The starting design was a 94-residue helical minibinder against a YCII-related domain-containing protein. Its structures and all the binding effects below were computed from modelled interfaces, not measured.

Target sequence: MRYLLMIYNCERAEPSDPGFAEALARVNAFADELRRRAVLVAGDPVQDVHTATTVAVRDGRTLITDGPFVETHEHLGGYYVLDCRDLDEALELAARCPLAETGTIEVRPLAHVPGVDHSPAGAV

Starting binder: SPGLTEEERERKKAEYIALLEQFKSYANNQMSPNHSPELMEEVIEFAKELVRDPDSGEIRRRYNEALEVYRRHASPWLADDLRRLMEHILADLQ

Computed backbone of the complex, before any changes:
Amino acid sequence: MRYLLMIYNCERAEPSDPGFAEALARVNAFADELRRRAVLVAGDPVQDVHTATTVAVRDGRTLITDGPFVETHEHLGGYYVLDCRDLDEALELAARCPLAETGTIEVRPLAHVPGVDHSPAGAV
Amino acid sequence: SPGLTEEERERKKAEYIALLEQFKSYANNQMSPNHSPELMEEVIEFAKELVRDPDSGEIRRRYNEALEVYRRHASPWLADDLRRLMEHILADLQ
């Protein structure tokens, strides 16, 4: 089953921070774990919230607004799509993610939509 | 940096070279569809050479050219992350 992990308010270590090398090593170790389990479908950091643009169509008109749709303190910093056995595995992996210590991870099962191809992207 | 001994500077260089290997691993772990491990390897090797010889204008130029090639053809965001890391490293080694 596939799960979306949304990573919010993650504190990025800066190169000048004394723990930067250790933070980077922990992120690399987590990526190695995802690879070992063969659960990683997709994942990327996203840019800062100030780069967001919101698009809606209302009455045939396209509305474009600077900023995120949800006006909150909580800003998306990245995501994963994991193909786990069950929710318990997805929650275990979310808890092991180093970014869960500096931010918060929302885990949401992906919906199976009839007639939509849910196959992963081609081999990378 | 005023105040670094030659021994401290050489130790920092070794530590920063190891950190650049960790950064390469971090970059290669991203699922970006445009990421190029080959271009990243080239940039990181020039970055390591620049760490070994921070005062070389020739090595700095080669590093900057390789970074720009990576930015244009792969990931501008990983290129920017590496640029910021290298700015910190080079400042700390002065």

The binder's first helix lay along a target helix, with Leu19, Gln22, Tyr26 and Asn29 covering the target's surface from Phe20 to Arg35. In the following loop, binder Met31 packed against target Leu40 and Ala42 and made a backbone hydrogen bond to target Gly43. From the binder's fourth helix, Trp77 reached target Gln47, while Asp81, Leu85 and His88 met the target loop running from Arg12 to Ser16.

## Positions 22 and 81

The first design changed glutamine 22 to tyrosine and aspartate 81 to asparagine. Gln22 had rested on target Leu24 and made a backbone-mediated hydrogen bond with target Asn28, and Asp81 had formed a salt bridge with target Arg12.

Predicted binding was far weaker, and the starting design remained the current lead. The variant could not be placed reliably on the target. A bulky ring may have crowded the target helix, though the lost charge could also have contributed.

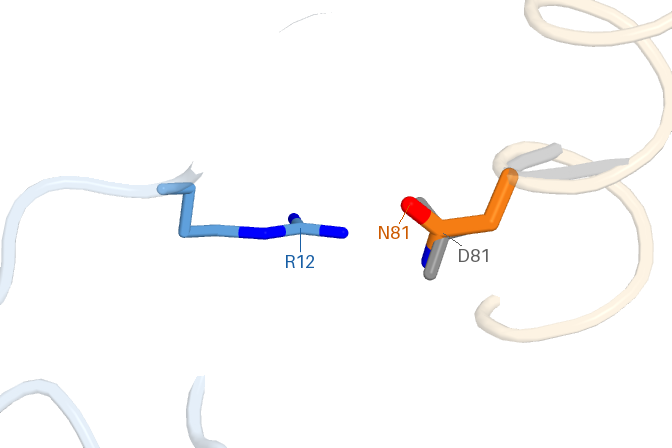
Aspartate 81 to asparagine near target Arg12, overlaid on the earlier pose, with the old side chain gray, the new one orange and the target blue. Dashes in these pictures mark polar contacts in a single prediction; the discussion ignores those that don't recur across predictions.

## Position 81

Changing aspartate 81 to leucine, on its own, removed the partner of target Arg12. Predicted affinity increased, and this design became the current lead.

Leu81 packed against target Pro15, and binder Phe23 came into contact with target Leu24. The salt bridge was evidently dispensable. Exposed charge pairs compete with water, so covering a nonpolar proline ring may have been worth more.

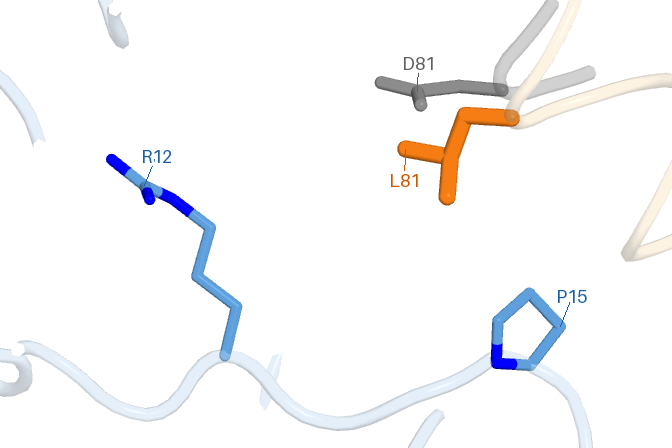
Aspartate 81 to leucine, with target Arg12 and Pro15.

## Position 46

Next came phenylalanine 46 to histidine, at a site in the second helix with no stable target contact. Against the current lead, the prediction was about equivalent, and the change was not kept.

His46 also stayed clear of the target, which probably explains the lack of effect.

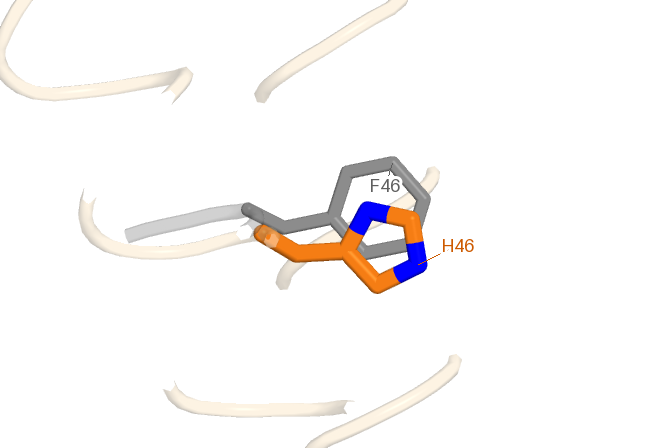
Phenylalanine 46 to histidine, with no target residue close enough to show.

## Positions 19 and 26

This design paired leucine 19 to lysine with tyrosine 26 to tryptophan. Leu19 had sat against target Phe20 and Ala21. Tyr26 had covered target Leu24 and Val27, with a backbone-mediated hydrogen bond to target Asn28.

Binding was predicted to be much weaker, so the lead stood. No dependable arrangement of the complex emerged. Lysine would bring charge to a nonpolar patch and tryptophan would need more room, and either could have unseated the helix.

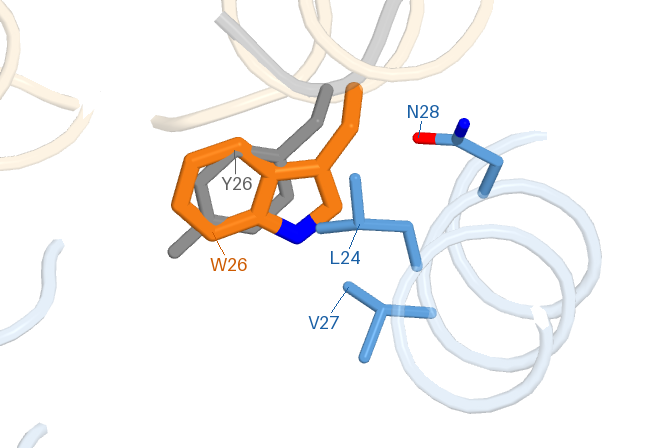
Tyrosine 26 to tryptophan, overlaid on the earlier pose, with target Leu24, Val27 and Asn28.

## Positions 30 and 81

Here the changes were glutamine 30 to glutamate and leucine 81 to serine. Gln30 had only grazed target Asp44 and Pro45, while Leu81 had lain on target Pro15. Computed affinity fell far below the current lead's, and both changes were dropped.

Glu30 packed on target Pro45 but put a negative charge near target Asp44. Ser81 made no lasting contact. Repulsion and lost nonpolar packing were both plausible causes.

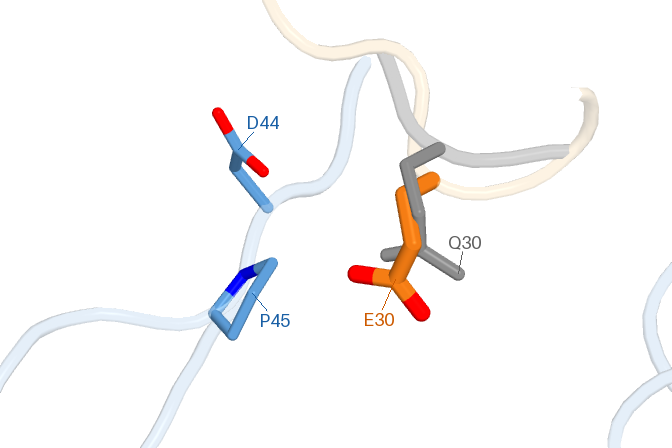
Glutamine 30 to glutamate, with target Asp44 and Pro45.

## Positions 29 and 32

Asparagine 29 to serine was combined with serine 32 to aspartate. Asn29 had hydrogen-bonded to target Asn28 and Arg35 and touched target Ala31. Ser32 had a backbone-mediated hydrogen bond to target Asp44. Beside the current lead, which was retained, this variant was predicted to be far weaker.

Ser29 merely brushed target Val27, Asn28 and Ala31, and Asp32 of the binder lost its hold on the target. Serine was probably too short to replace the amide's bonds, and aspartate may have been repelled by target Asp44.

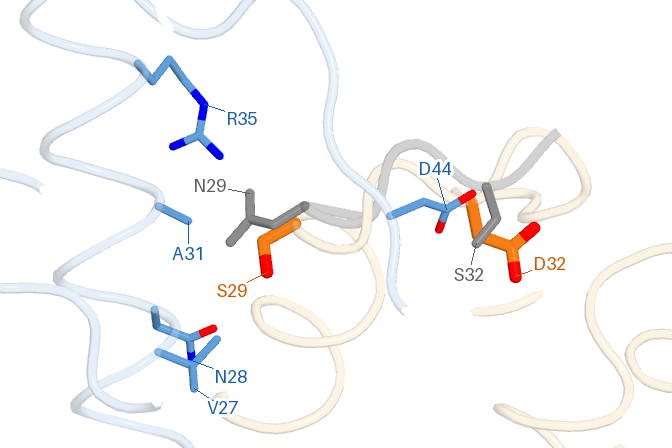
Asparagine 29 to serine and serine 32 to aspartate, with target Asn28, Ala31, Arg35 and Asp44.

## Positions 29 and 84

The next design carried asparagine 29 to glutamate and arginine 84 to tyrosine. Asn29 had linked target Asn28 and Arg35, and Arg84 had formed a salt bridge with target Glu14.

Modelled binding was much weaker, and neither change was kept. The binder's placement was too uncertain to read contacts from. Glutamate lacks asparagine's side-chain hydrogen-bond donor and tyrosine lacks arginine's charge, so either loss may have mattered.

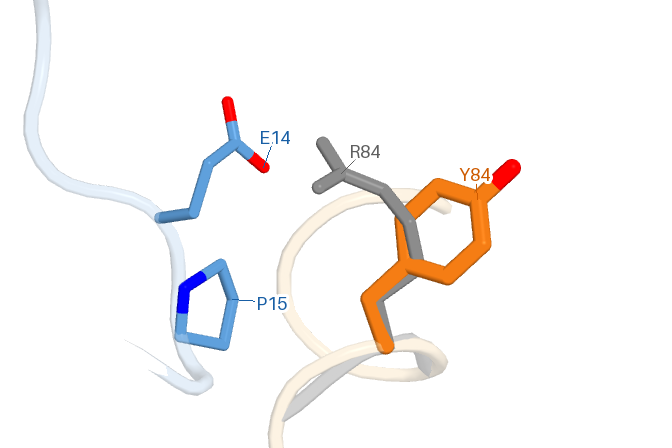
Arginine 84 to tyrosine, overlaid on the earlier pose, with target Glu14 and Pro15.

## Position 85

Leucine 85 to phenylalanine altered a residue packed against target Pro15 and Phe20. Predicted affinity decreased, leaving the current lead in place.

Phe85 touched the same residues, but binder Leu19 lost its contact with target Phe20. The larger ring may have disturbed the packing shared by the first and fourth helices.

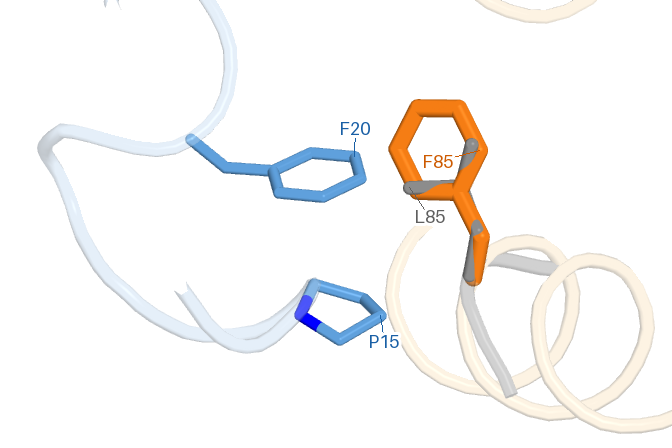
Leucine 85 to phenylalanine, with target Pro15 and Phe20.

## Positions 32 and 77

This design made the changes serine 32 to valine and tryptophan 77 to tyrosine. Ser32 had hydrogen-bonded with target Asp44, and Trp77 had spanned target Pro45 and Gln47. Compared with the current lead, it was predicted to be weaker and was set aside.

Val32 touched target Asp44 without the hydrogen bond, and Tyr77 reached only target Pro45. The lost bond, the smaller ring or both could have been responsible.

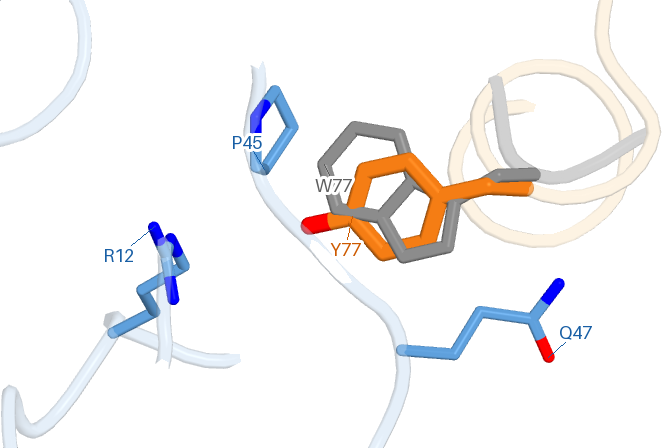
Tryptophan 77 to tyrosine, with target Arg12, Pro45 and Gln47.

## Positions 25 and 59

Serine 25 to lysine came together with isoleucine 59 to alanine. Ser25 had scarcely reached target Asn28, and Ile59, in the third helix, had no stable target contact. Binding was predicted to be stronger, and both changes passed into the current lead.

Lys25 lay against target Asn28 and formed a salt bridge with target Asp32, while Ala59 stayed off the interface. The long, positive side chain offered the likelier explanation, although it was not tested alone.

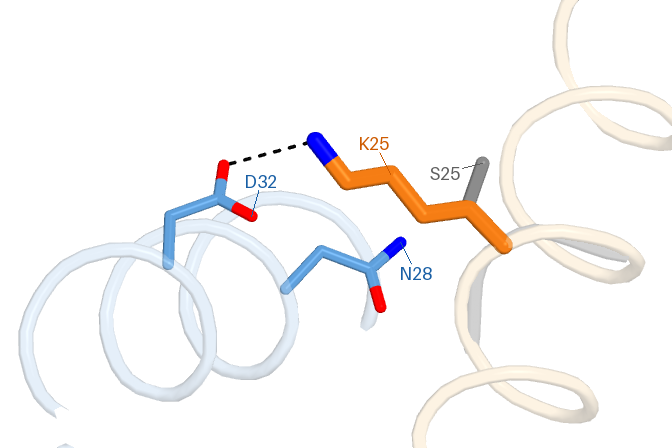
Serine 25 to lysine, with target Asn28 and Asp32.

## Positions 31 and 85

The following design changed methionine 31 to phenylalanine and leucine 85 to isoleucine. Met31 had by now been lying on target Leu40, Val41 and Ala42, with a backbone-mediated hydrogen bond to target Asp44. Leu85 had covered target Pro15 and Phe20. Computed affinity rose, making this the current lead.

Phe31 kept methionine's contacts and extended to target Gly43, and Ile85 kept leucine's. Binder Gln22 gained packing on target Leu24 and Ala25, while binder Phe23, Asn29 and Leu81 lost theirs on target Leu24, Ala31 and Pro15, respectively. A flat ring may have covered the target strand better, but the credit could not be divided between the changes.

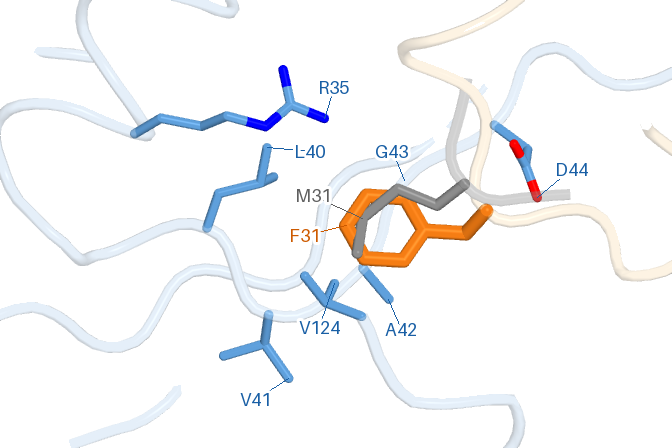
Methionine 31 to phenylalanine, with target Leu40 through Asp44.

## Positions 22 and 31

Glutamine 22 to tyrosine was paired with phenylalanine 31 to methionine. Gln22 had packed on target Leu24 and Ala25 and hydrogen-bonded to target Asn28. Phe31 had covered target Leu40 through Gly43. Relative to the current lead, the prediction was far weaker, and the pair was discarded.

No trustworthy bound structure was obtained. Met31 had been tolerated earlier, whereas both designs with Tyr22 lost a defined placement, so suspicion fell mainly on the tyrosine.

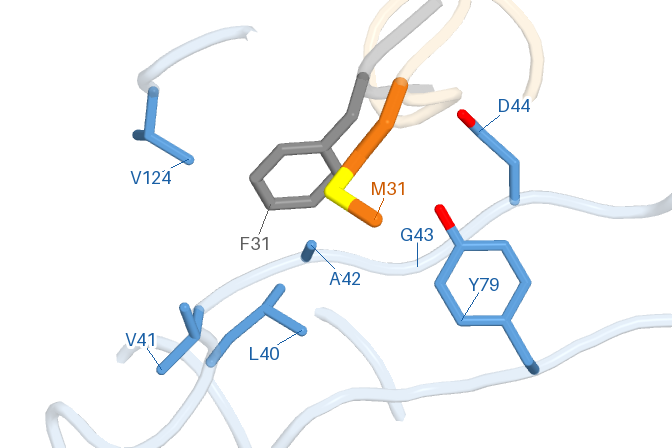
Phenylalanine 31 to methionine, overlaid on the earlier pose, with target Leu40 through Asp44.

## Positions 25 and 31

Here lysine 25 to glutamine accompanied phenylalanine 31 to tyrosine. Lys25 had paired with target Asp32, and Phe31 had lain along the target's Leu40 to Gly43 stretch. Predicted binding was weaker, and the lead was unchanged.

Gln25 still touched target Asn28 but offered target Asp32 only a neutral hydrogen bond. Tyr31 kept the bond to target Asp44 yet packed only on target Ala42. Binder Gln22 left target Leu24, and binder Asn29 regained target Ala31. Losing the charge, or adding a hydroxyl over a nonpolar patch, may have been the cost.

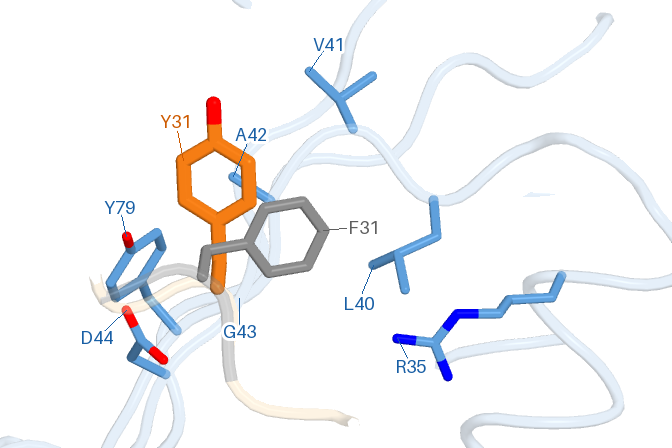
Phenylalanine 31 to tyrosine, with target Arg35 and Leu40 through Asp44.

## Positions 31 and 84

This design introduced phenylalanine 31 to valine and arginine 84 to aspartate. Phe31 had packed across target Leu40 through Gly43 and bonded to target Asp44, while Arg84 had paired with target Glu14. Modelled affinity dropped below the current lead's, so neither was adopted.

Val31 reached only target Leu40, and Asp84 just skimmed target Pro15. Binder Gln30 lost target Pro45, though binder Asn29 touched target Ala31. Valine was probably too small, and aspartate could not pair with an acidic partner.

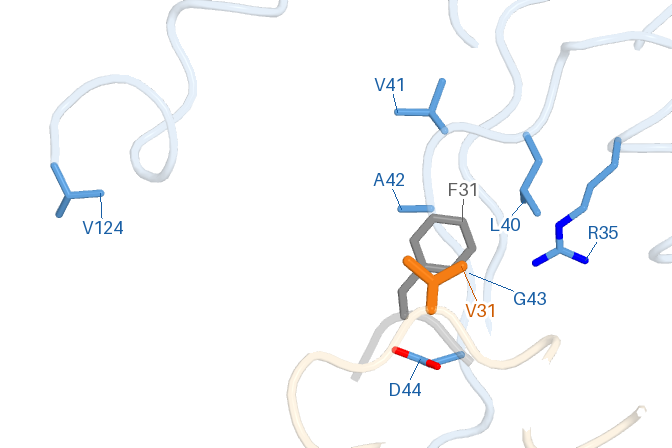
Phenylalanine 31 to valine, with target Arg35 and Leu40 through Asp44.

## Position 26

Tyrosine 26 to histidine replaced the ring lying on target Leu24 and Val27. Against the current lead, it was predicted to be weaker and was not carried forward.

His26 kept target Leu24 and the backbone-mediated bond to target Asn28 but lost target Val27. Binder Asn29 picked up target Ala31. The smaller, more polar ring probably covered this hydrophobic patch less well.

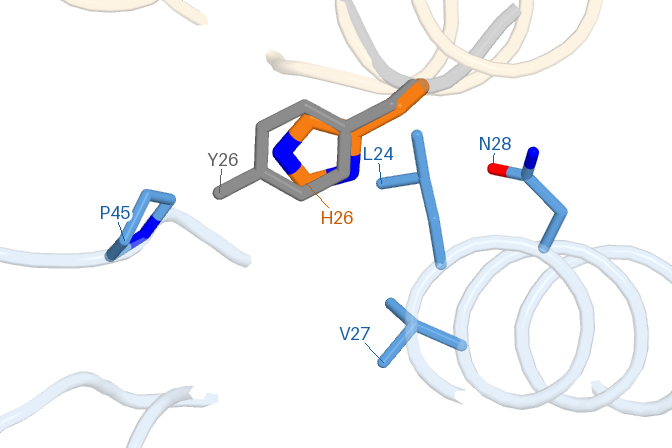
Tyrosine 26 to histidine, with target Leu24, Val27, Asn28 and Pro45.

## Positions 22 and 25

Glutamine 22 to serine was tried with lysine 25 to phenylalanine. Gln22 had contacted target Leu24, Ala25 and Asn28, and Lys25 had reached across target Asn28 to target Asp32. Binding was expected to be weaker, and the current lead held.

Ser22 kept its hydrogen bonding to target Asn28 but none of the packing. Phe25 lay on target Asn28 and Asp32 without a salt bridge, and binder Asn29 lost its bond to target Asn28. Both length at position 22 and charge at position 25 may have been missed.

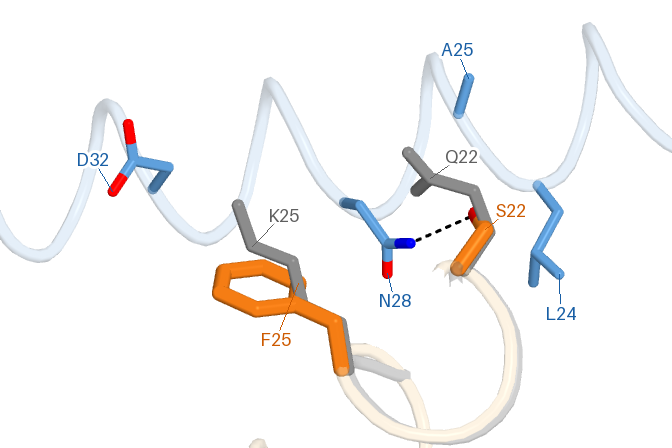
Glutamine 22 to serine and lysine 25 to phenylalanine, with target Leu24, Ala25, Asn28 and Asp32.

## The resulting design

The best design carried serine 25 to lysine, methionine 31 to phenylalanine, isoleucine 59 to alanine, aspartate 81 to leucine and leucine 85 to isoleucine. It was predicted to bind far better than the start, with a confidently modelled interface.

Final binder: SPGLTEEERERKKAEYIALLEQFKKYANNQFSPNHSPELMEEVIEFAKELVRDPDSGEARRRYNEALEVYRRHASPWLADLLRRIMEHILADLQ

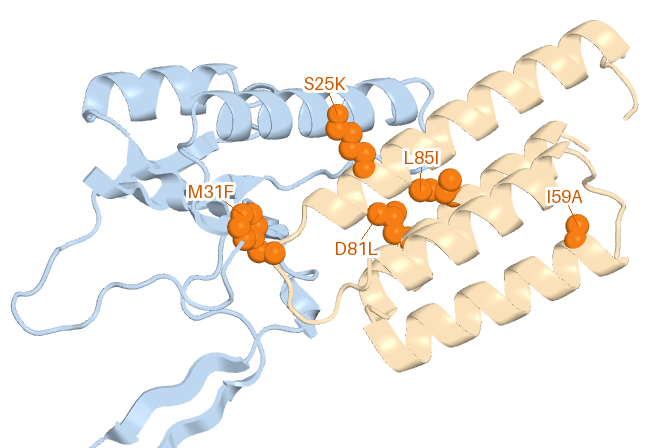
The final complex, with the target pale blue, the binder pale orange and the side chains that differ from the start as orange spheres.

## What the target wants

Along the target helix, the predictions favored nonpolar cover of Phe20, Ala21, Leu24 and Val27, supplied by binder Leu19 and Tyr26. They also favored the amides of binder Gln22 and Asn29 around target Asn28 and Arg35, and a long positive side chain at binder position 25 facing target Asp32.

Over the target's Leu40 to Gly43 stretch, they favored a nonpolar ring at binder position 31, with binder Ser32 bonding to target Asp44 and binder Trp77 spanning target Pro45 and Gln47. Near target Pro15, they preferred aliphatic residues at binder positions 81 and 85, although Leu81 had no stable contact in the final model. Binder Arg84, paired with target Glu14, and binder His88, on target Pro15 and Ser16, completed that edge.

The clearest things to avoid, each tested alone, were phenylalanine at binder position 85 and histidine at 26. Paired changes gave more tentative predictions against tyrosine at 22, lysine at 19, tryptophan at 26, tyrosine or valine at 31, and acidic side chains facing target Asp44 or Glu14.